A tryptophan on one of the strands was the most distinctive residue of the site examined on the target, a SnoaL-like polyketide cyclase from Halomonas.

Target sequence: MHSENSSFDLYHPGATVNIPGGDSINGHGDIDRFCLGYLASFPDADFRVEHLIINRDPGQPVRLAMRWTMRATHGGWGHFGAPTGAPFYIMGLSHAHMVDGRVTQEWITVDEVAVWKQLLAHEVARDA

The binder was a nanobody (VHH), which began with this sequence: QVQLQESGGGLVQAGGSLRLSCAASGTPISNRPMGWYRQAPGKERELVASITIDDFTNYADSVKGRFTISRDNAKNTVYLQMNSLKPEDTAVYYCAVLRFFSFLGRGLVAYWGQGTQVTVSS

Modelled complex:
Amino acid sequence: MHSENSSFDLYHPGATVNIPGGDSINGHGDIDRFCLGYLASFPDADFRVEHLIINRDPGQPVRLAMRWTMRATHGGWGHFGAPTGAPFYIMGLSHAHMVDGRVTQEWITVDEVAVWKQLLAHEVARDA
Amino acid sequence: QVQLQESGGGLVQAGGSLRLSCAASGTPISNRPMGWYRQAPGKERELVASITIDDFTNYADSVKGRFTISRDNAKNTVYLQMNSLKPEDTAVYYCAVLRFFSFLGRGLVAYWGQGTQVTVSS
């Protein structure tokens, strides 16, 4: 949910985001639904951009490469199923193109192996 | 630790000008979208101006042509030049670091400044 009066909309309305699993999504509605899958799983998420490289070549969109992290608790139903209470720390990488101040294209890699490892480790510790 | 400190507010007559400054520490502003918000008494905080990491600027309709956002990356400082001020511009003005990463938080504020009062008299 966002407020029209307080929103900064980073994505171009026609933006394409290439998400984990080789899929792509397009436009604000699809992007919001994808993000909600993560936000629903991790309602306490603390997302941070840890390192950003910016390429400002003439005649091309601004191109971004970033490493980001997210710390959260698996506290809700969403992309990762039934909440387990597991603390998560995950890392990801993104490339993005910007035109006129908005992201037009993004490629996102999420370390989902780390998510499943942490979930499974938490399940083993709980059953012990 | 990200800290934002606004300065340059005050009392000014209608038609006058002010320049607000926002000194940032704990993060390079060149890597972050930045914004200025304002909150008038009894109203919700609203975005006034923003500047992206590729230096594209956006303005609320009520201030277009009168306000200019800019930044000096070497001083790690964001500015808001406010010209042709009107009584309806009276508000507390806040500097903000906007969340860049669109995956989980489109356009939301990551960090707020303390605010500086701007009062425009008739």
């Amino acid at each position: 949910m966002h407020s029209e009066n307080s929103s900064f909309d980073l994505y171009h309305p026609g933006a394409t985001v290439n998400i984990p699993g080789g899929d792509s999504i397009n436009g604000h509605g699809d992007i919001d639904r994808f993000c909600l899958g993560y936000l629903a799983s991790f309602p306490d998420a603390d997302f941070r951009v840890e390192h950003l490289i910016i390429n400002r070549d003439p005649g091309q969109p601004v191109r971004l490469a970033m490493r980001w992290t997210m710390r959260a608790t698996h506290g809700g139903w969403g992309h990762f199923g039934a909440p387990t209470g597991a603390p998560f720390y995950i890392m990801g990488l993104s490339h993005a193109h910007m035109v006129d101040g908005r992201v037009t294209q993004e490629w996102i890699t999420v370390d989902e192996v780390a998510v499943w490892k942490q979930l499974l480790a938490h399940e083993v510790a709980r059953d012990a | 630790q990200v800290q934002l400190q606004e300065s340059g507010g005050g009392l000014v007559q209608a038609g006058g000008s002010l320049r607000l400054s926002c000194a940032a520490s704990g993060t390079p502003i060149s890597n972050r979208p930045m914004g200025w918000y304002r909150q008038a008494p009894g109203k919700e905080r609203e975005l006034v101006a923003s500047i992206t990491i590729d230096d594209f600027t956006n303005y609320a309709d009520s201030v277009k042509g009168r306000f200019t956002i800019s930044r000096d990356n070497a001083k790690n400082t964001v500015y808001l030049q406010m010209n042709s001020l009107k009584p309806e511009d009276t508000a507390v003005y806040y500097c903000a670091v906007l969340r860049f990463f669109s995956f989980l938080g489109r356009g939301l504020v990551a960090y707020w400044g303390q605010g500086t009062q701007v009062t425009v008299s008739s």

All structures and outcomes described here were computational predictions, untested by experiment. Residues were numbered sequentially along each chain, not by an antibody scheme. Each candidate was made by mutating the parent, the best design up to that point, and was compared with it. The starting nanobody could not be placed on the target with confidence.

The first candidate changed isoleucine 53 to glutamate in CDR2, the second binding loop, and predicted affinity decreased. A hydrophobic side chain became a charged one, but neither design had a reliable placement from which to explain the loss.

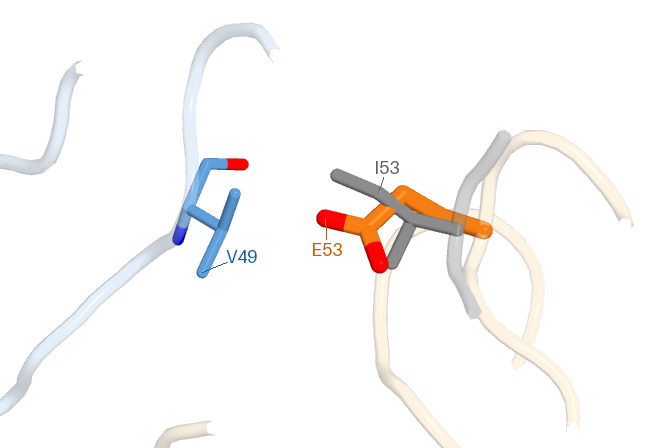
Isoleucine 53 to glutamate, overlaid on the candidate's pose, with the old side chain in gray, the new one in orange and target Val49 in blue. Here and below, any dashes link polar atoms that lie close in one sampled model; a bond that most other predictions lack is treated as absent in the text.

Mutating phenylalanine 101 to tyrosine in CDR3 left predicted affinity about the same. The binding mode remained uncertain with the added hydroxyl, and the starting design stayed the parent.

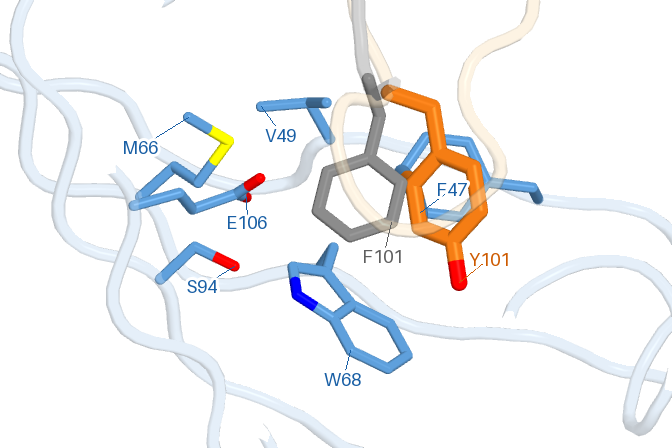
Phenylalanine 101 to tyrosine, with target Phe47, Met66, Trp68 and Glu106.

Glycine 107 to aspartate, also in CDR3, made little difference in silico. Adding an acidic side chain at this flexible position did not settle the nanobody's placement, and the mutation was dropped.

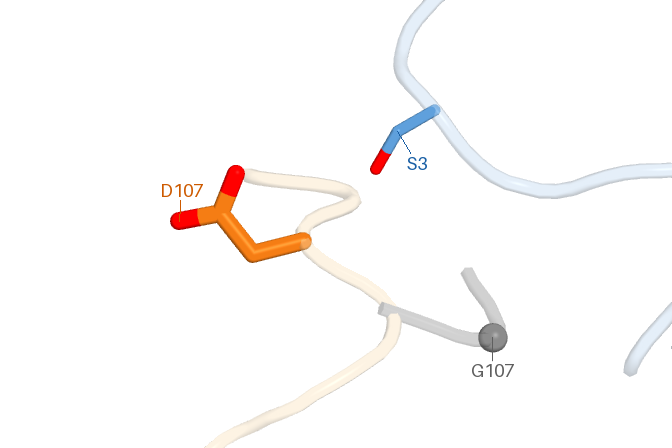
Glycine 107 to aspartate, overlaid on the candidate's pose, with target Ser3.

Phenylalanine 103 to leucine in CDR3 was predicted to improve binding. The nanobody now adopted a defined pose, with Leu103 against target Phe34 and Tyr38 from a helix and Phe47, Trp68 and Val110 from the strands. A smaller, branched hydrophobe probably fitted this largely aromatic pocket more easily than a rigid ring. This candidate became the parent.

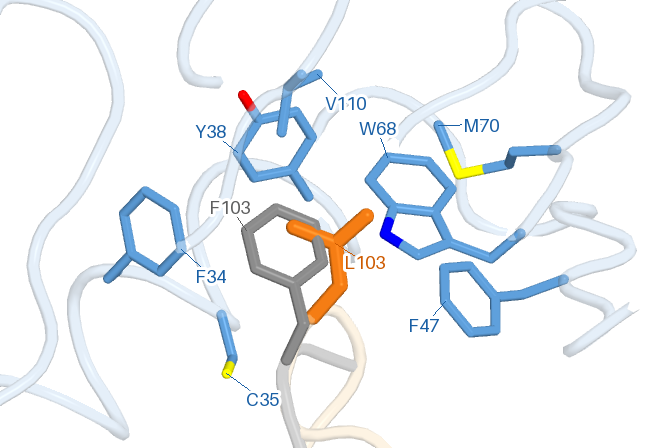
Phenylalanine 103 to leucine, with target Phe34, Tyr38, Phe47, Trp68 and Val110.

A candidate changing glycine 105 to methionine underperformed the parent in silico. Gly105 in CDR3 had only grazed target Cys35, yet its replacement left the pose uncertain. The loop may have needed glycine's backbone freedom, or lacked room for a long side chain.

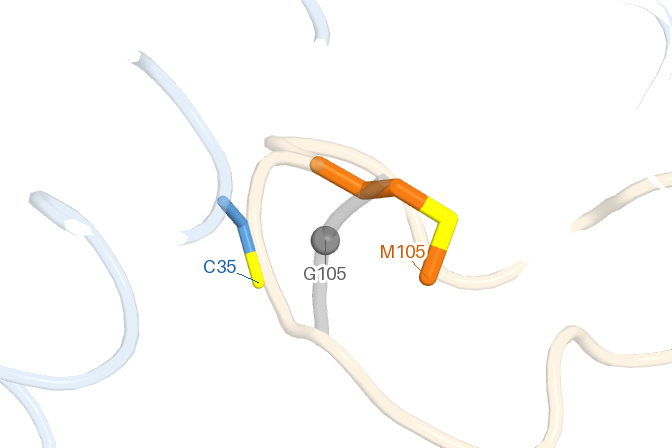
Glycine 105 to methionine, overlaid on the parent's pose, with target Cys35.

Serine 102 to tryptophan was expected to reduce affinity. The serine had made slight contact with target Cys35, whereas the candidate could not be reliably placed. A bulky indole next to binder Leu103 may have kept CDR3 from seating in the pocket.

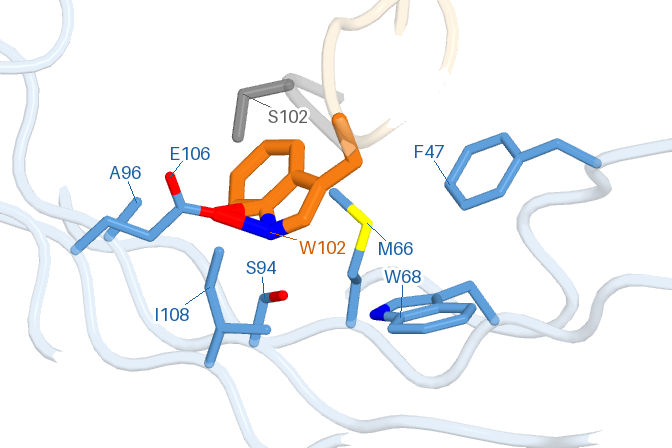
Serine 102 to tryptophan, with target Phe47, Met66, Trp68 and Glu106.

Changing phenylalanine 56 to threonine in CDR2 had no clear effect on predicted affinity. Both side chains lay against target Asp100 and Gly101, and threonine added a hydrogen bond to the Gly101 backbone. Elsewhere, binder Ser102 and Arg106 gained packing with target Phe47 and Asp32, respectively, while binder Phe101 lost contact with target Trp68. These changes may have cancelled out, and the parent was retained.

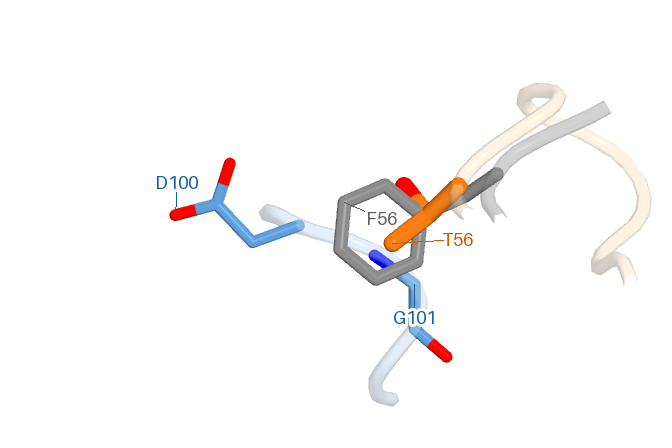
Phenylalanine 56 to threonine, with target Asp100 and Gly101.

Phenylalanine 101 to glutamate was predicted to impair binding. The CDR3 ring had rested against target Phe47, Met66, Trp68, Glu106 and Ile108, and without it no dependable pose emerged. A carboxylate was probably ill suited to a mostly nonpolar surface that already held an acid.

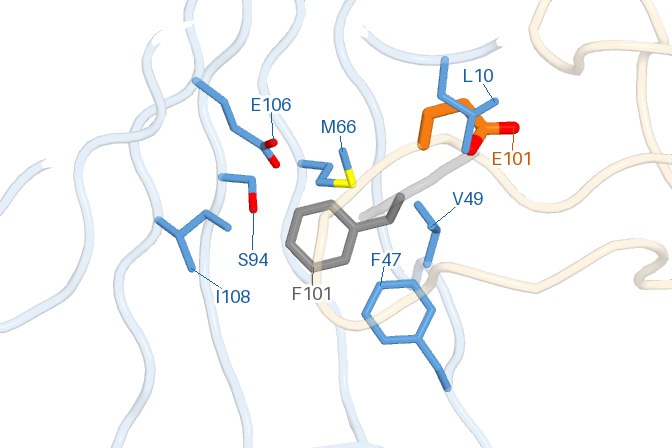
Phenylalanine 101 to glutamate, with target Phe47, Met66, Glu106 and Ile108.

When serine 102 to arginine was combined with leucine 103 to serine, predicted affinity decreased. The placement became uncertain, including the fit of CDR3 into the target's aromatic pocket. Loss of the hydrophobic leucine was a plausible cause, although the large, charged arginine could also have contributed.

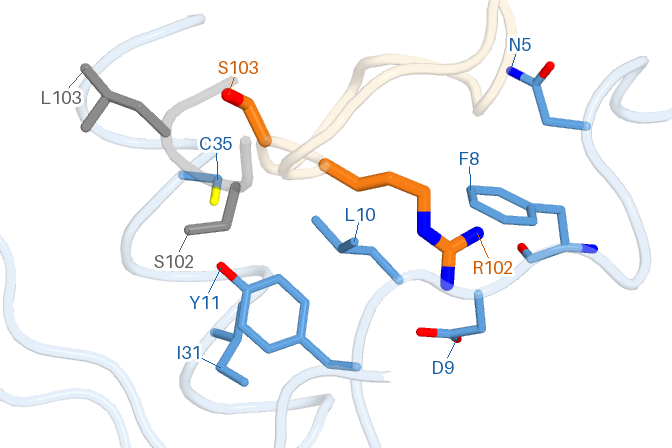
Serine 102 to arginine and leucine 103 to serine, overlaid on the parent's pose, with target Phe8, Tyr11, Ile31 and Cys35.

Proline 33 to methionine in CDR1 underperformed in silico. Proline had sat against target Phe8, and the candidate had no well-defined binding mode. Its compact ring may have both complemented the aromatic side chain and stiffened CDR1 in a way that flexible methionine could not.

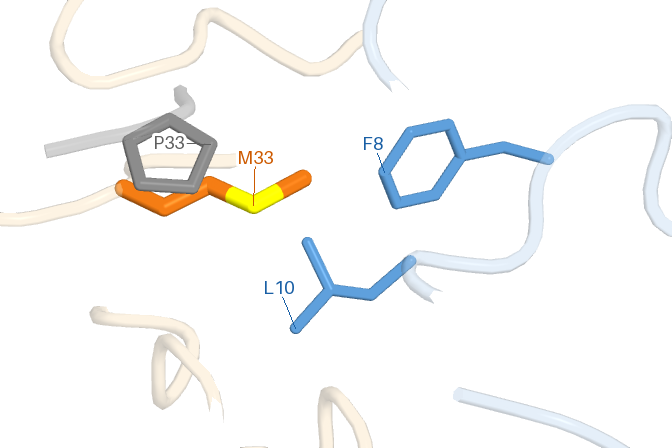
Proline 33 to methionine, with target Phe8 and Leu10.

Threonine 52 to alanine in CDR2, paired with leucine 98 to tyrosine in CDR3, was expected to enhance affinity. Both positions kept their target partners, Gly101 and Phe8, respectively. Binder Asp55 gained a salt bridge to target Arg56, while binder Phe101 lost contact with target Glu106. Alanine may have let CDR2 settle closer, and tyrosine may have offered target Phe8 a better aromatic partner, but their effects were not separated. Both were carried forward in the new parent.

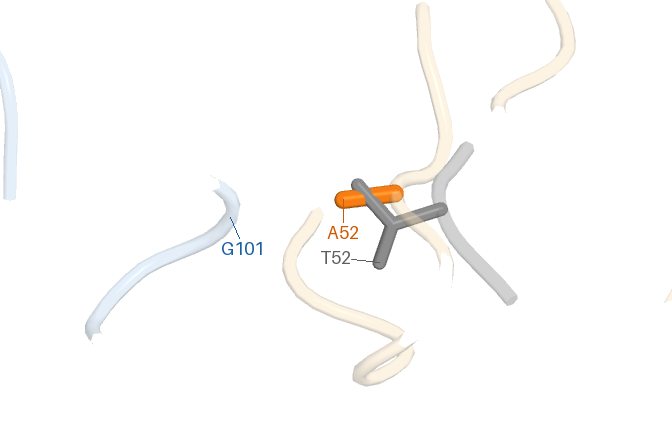
Threonine 52 to alanine, with target Gly101.

Aspartate 55 to glutamate together with glycine 107 to proline was predicted to impair binding. Although Glu55 kept the negative charge, it lost the salt bridge to target Arg56 and found no stable partner. Pro107 pressed against target Phe8 and Leu10, which glycine had only brushed. The pose shifted, however, and packing was lost between binder Leu104 and target Phe47, and between binder Arg106 and target Asp9 and Tyr11. Either the longer acid or the stiffer CDR3 could have been responsible.

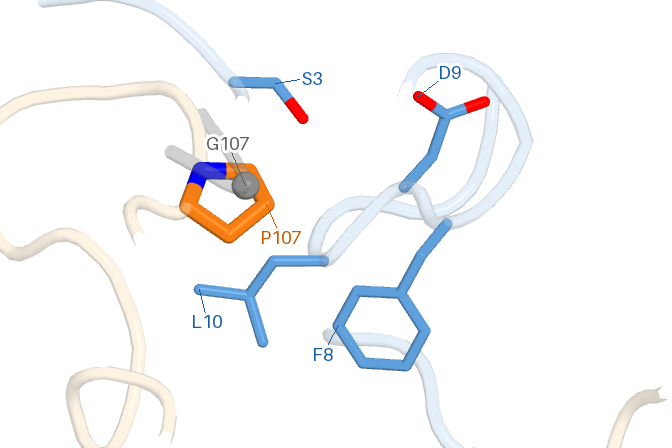
Glycine 107 to proline, with target Ser3, Phe8, Asp9 and Leu10.

A candidate combining serine 50 to asparagine in CDR2 with serine 102 to isoleucine roughly matched the parent in silico. Position 50 gave up a marginal contact with target Phe8. In this parent, Ser102 hydrogen-bonded to target Tyr11 and Glu106; isoleucine, lacking a hydroxyl, bonded to Tyr11 through its backbone and only leaned on Glu106. The nanobody moved, gaining hydrogen bonds to target Asn5 and Leu10 but losing packing with target Asp9, Ala45 and Phe47. The exchange appeared even, and neither mutation was kept.

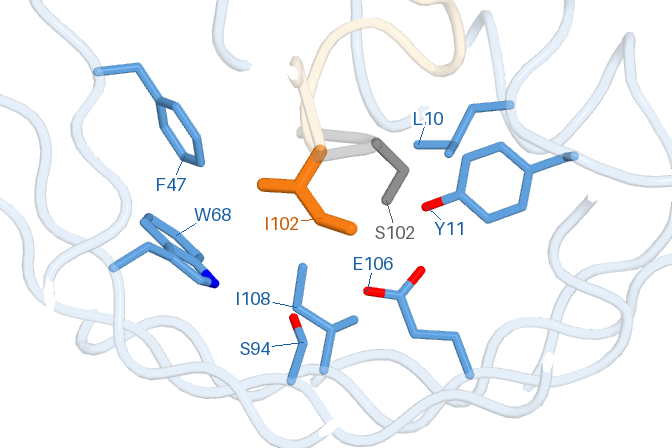
Serine 102 to isoleucine, with target Leu10, Tyr11, Trp68 and Glu106.

With isoleucine 53 to threonine and arginine 106 to lysine, predicted affinity decreased sharply, and the pose could no longer be trusted. Ile53 had contacted target Met98 and made a backbone hydrogen bond to target Arg56. Arg106 in CDR3 had formed salt bridges with target Asp9 and Asp32, hydrogen-bonded to His28 and lain along Tyr11 and Ile31. Lysine kept the charge but lacked the broad guanidinium group that probably tied these partners together. The smaller, more polar Thr53 may have shared the blame.

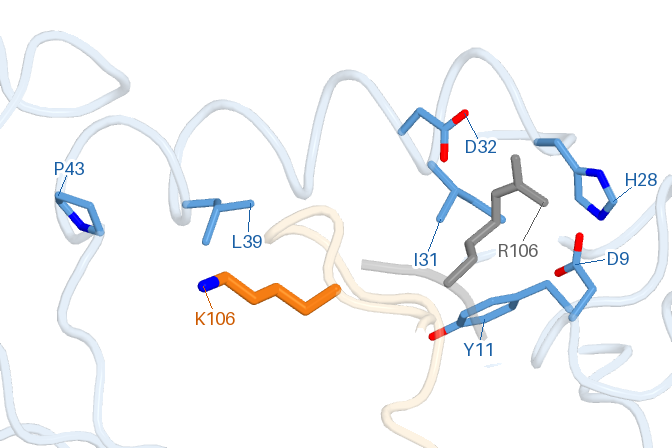
Arginine 106 to lysine, overlaid on the parent's pose, with target Asp9, Tyr11, His28, Ile31 and Asp32.

Aspartate 54 to tyrosine plus leucine 104 to threonine was expected to reduce affinity. Asp54 had touched target Val62 and hydrogen-bonded to the Gly101 backbone, whereas tyrosine engaged target Ile54 and Arg56. Leu104 had covered target Leu39, Ala45 and Phe47, but threonine made no lasting contact. The pose shifted, and CDR2 lost its earlier salt bridge and backbone hydrogen bond to target Arg56. Both the disturbed polar network and the lost hydrophobic contact may have mattered.

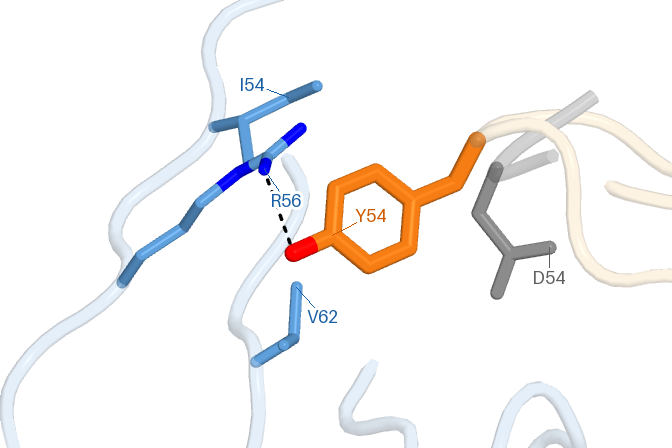
Aspartate 54 to tyrosine, overlaid on the candidate's pose, with target Ile54, Arg56 and Val62.

Phenylalanine 56 to serine left predicted affinity essentially unchanged. Serine still reached target Asp100 but no longer Gly101, and some packing was rearranged elsewhere. Together with the threonine result, this suggested that the ring was dispensable. The parent was retained.

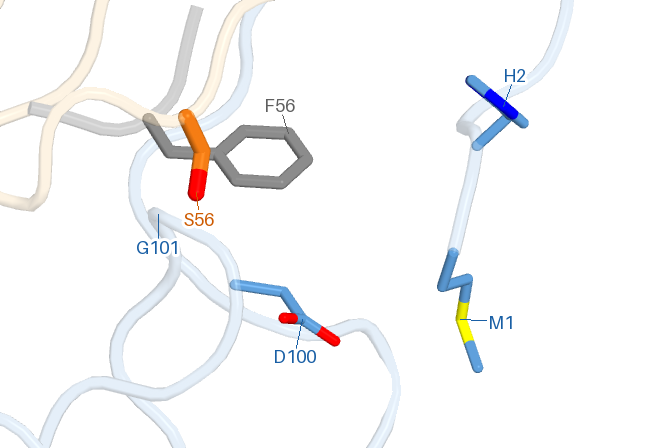
Phenylalanine 56 to serine, with target Asp100 and Gly101.

Asparagine 58 to arginine in CDR2 outperformed the parent in silico. Asparagine had made no consistent contact, whereas the longer arginine hydrogen-bonded to the backbone of target Asp100 and lay against target Arg102. Binder Leu47 also gained contact with target Ser7, and binder Phe101 with target Leu64 and Ala96, while binder Leu104 parted from target Ala45. The gains apparently outweighed any repulsion between the two arginines, and this candidate became the parent.

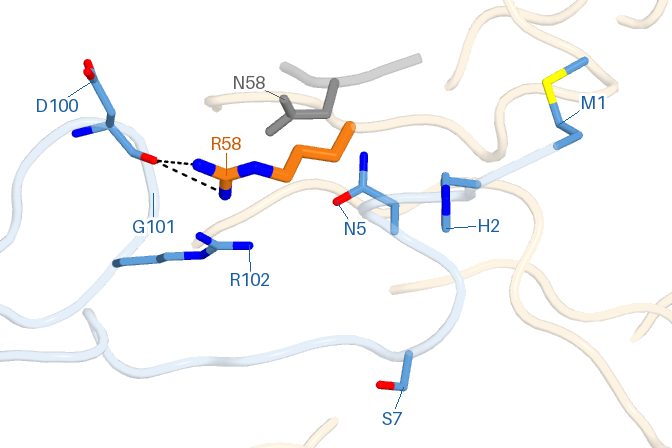
Asparagine 58 to arginine, with target Ser7, Asp100, Gly101 and Arg102.

On mutating asparagine 31 to tyrosine in CDR1, predicted affinity increased. Asparagine had scarcely reached target Leu52, while tyrosine spread across Val49, His51 and Leu52 on the same strand. The broad ring probably buried surface that the short amide had left open, and the mutation was kept.

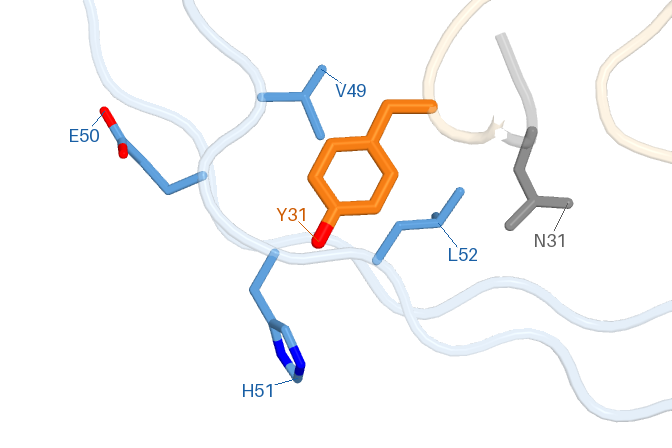
Asparagine 31 to tyrosine, overlaid on the candidate's pose, with target Val49, Glu50, His51 and Leu52.

This last candidate was the best overall and far outperformed the starting nanobody in silico, although its interface was predicted with only moderate confidence. It carried asparagine 31 to tyrosine, threonine 52 to alanine, asparagine 58 to arginine, leucine 98 to tyrosine and phenylalanine 103 to leucine.

Final sequence: QVQLQESGGGLVQAGGSLRLSCAASGTPISYRPMGWYRQAPGKERELVASIAIDDFTRYADSVKGRFTISRDNAKNTVYLQMNSLKPEDTAVYYCAVYRFFSLLGRGLVAYWGQGTQVTVSS

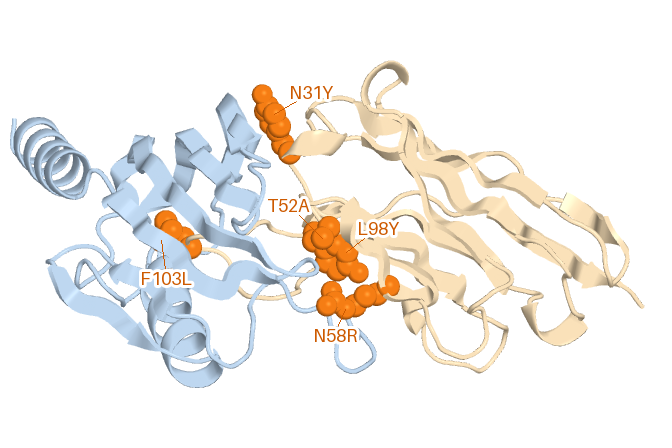
The final complex, with the target in pale blue, the binder in pale orange and side chains that differ from the start as orange spheres.

Overall, the predictions favored a hydrophobic CDR3 seated among the target's aromatic and aliphatic residues. Leucine was preferred to phenylalanine at binder position 103, facing target Phe34, Tyr38 and Trp68. It was flanked by an aromatic ring at 101, against target Met66, and a leucine at 104, against target Leu39 and Phe47. Binder Arg106 supplied a polar anchor to target Asp9, His28 and Asp32, although neither 104 nor 106 was mutated alone.

Around this core, the favored design surrounded target Phe8 with residues including Pro33 and Tyr98, and laid Tyr31 along the strand bearing target His51. In CDR2, it combined a small residue at 52, aspartates at 54 and 55 facing target Gly101 and Arg56, and a long hydrogen-bond donor at 58 reaching target Asp100. Position 56 tolerated small polar replacements.

The predictions disfavored glutamate at binder position 101, tryptophan at 102, methionine in place of Pro33 or Gly105 and, in the starting design, glutamate at 53. Paired mutations that removed Leu103, Leu104, Asp55 or Arg106 also underperformed in silico, even where the replacement preserved the charge.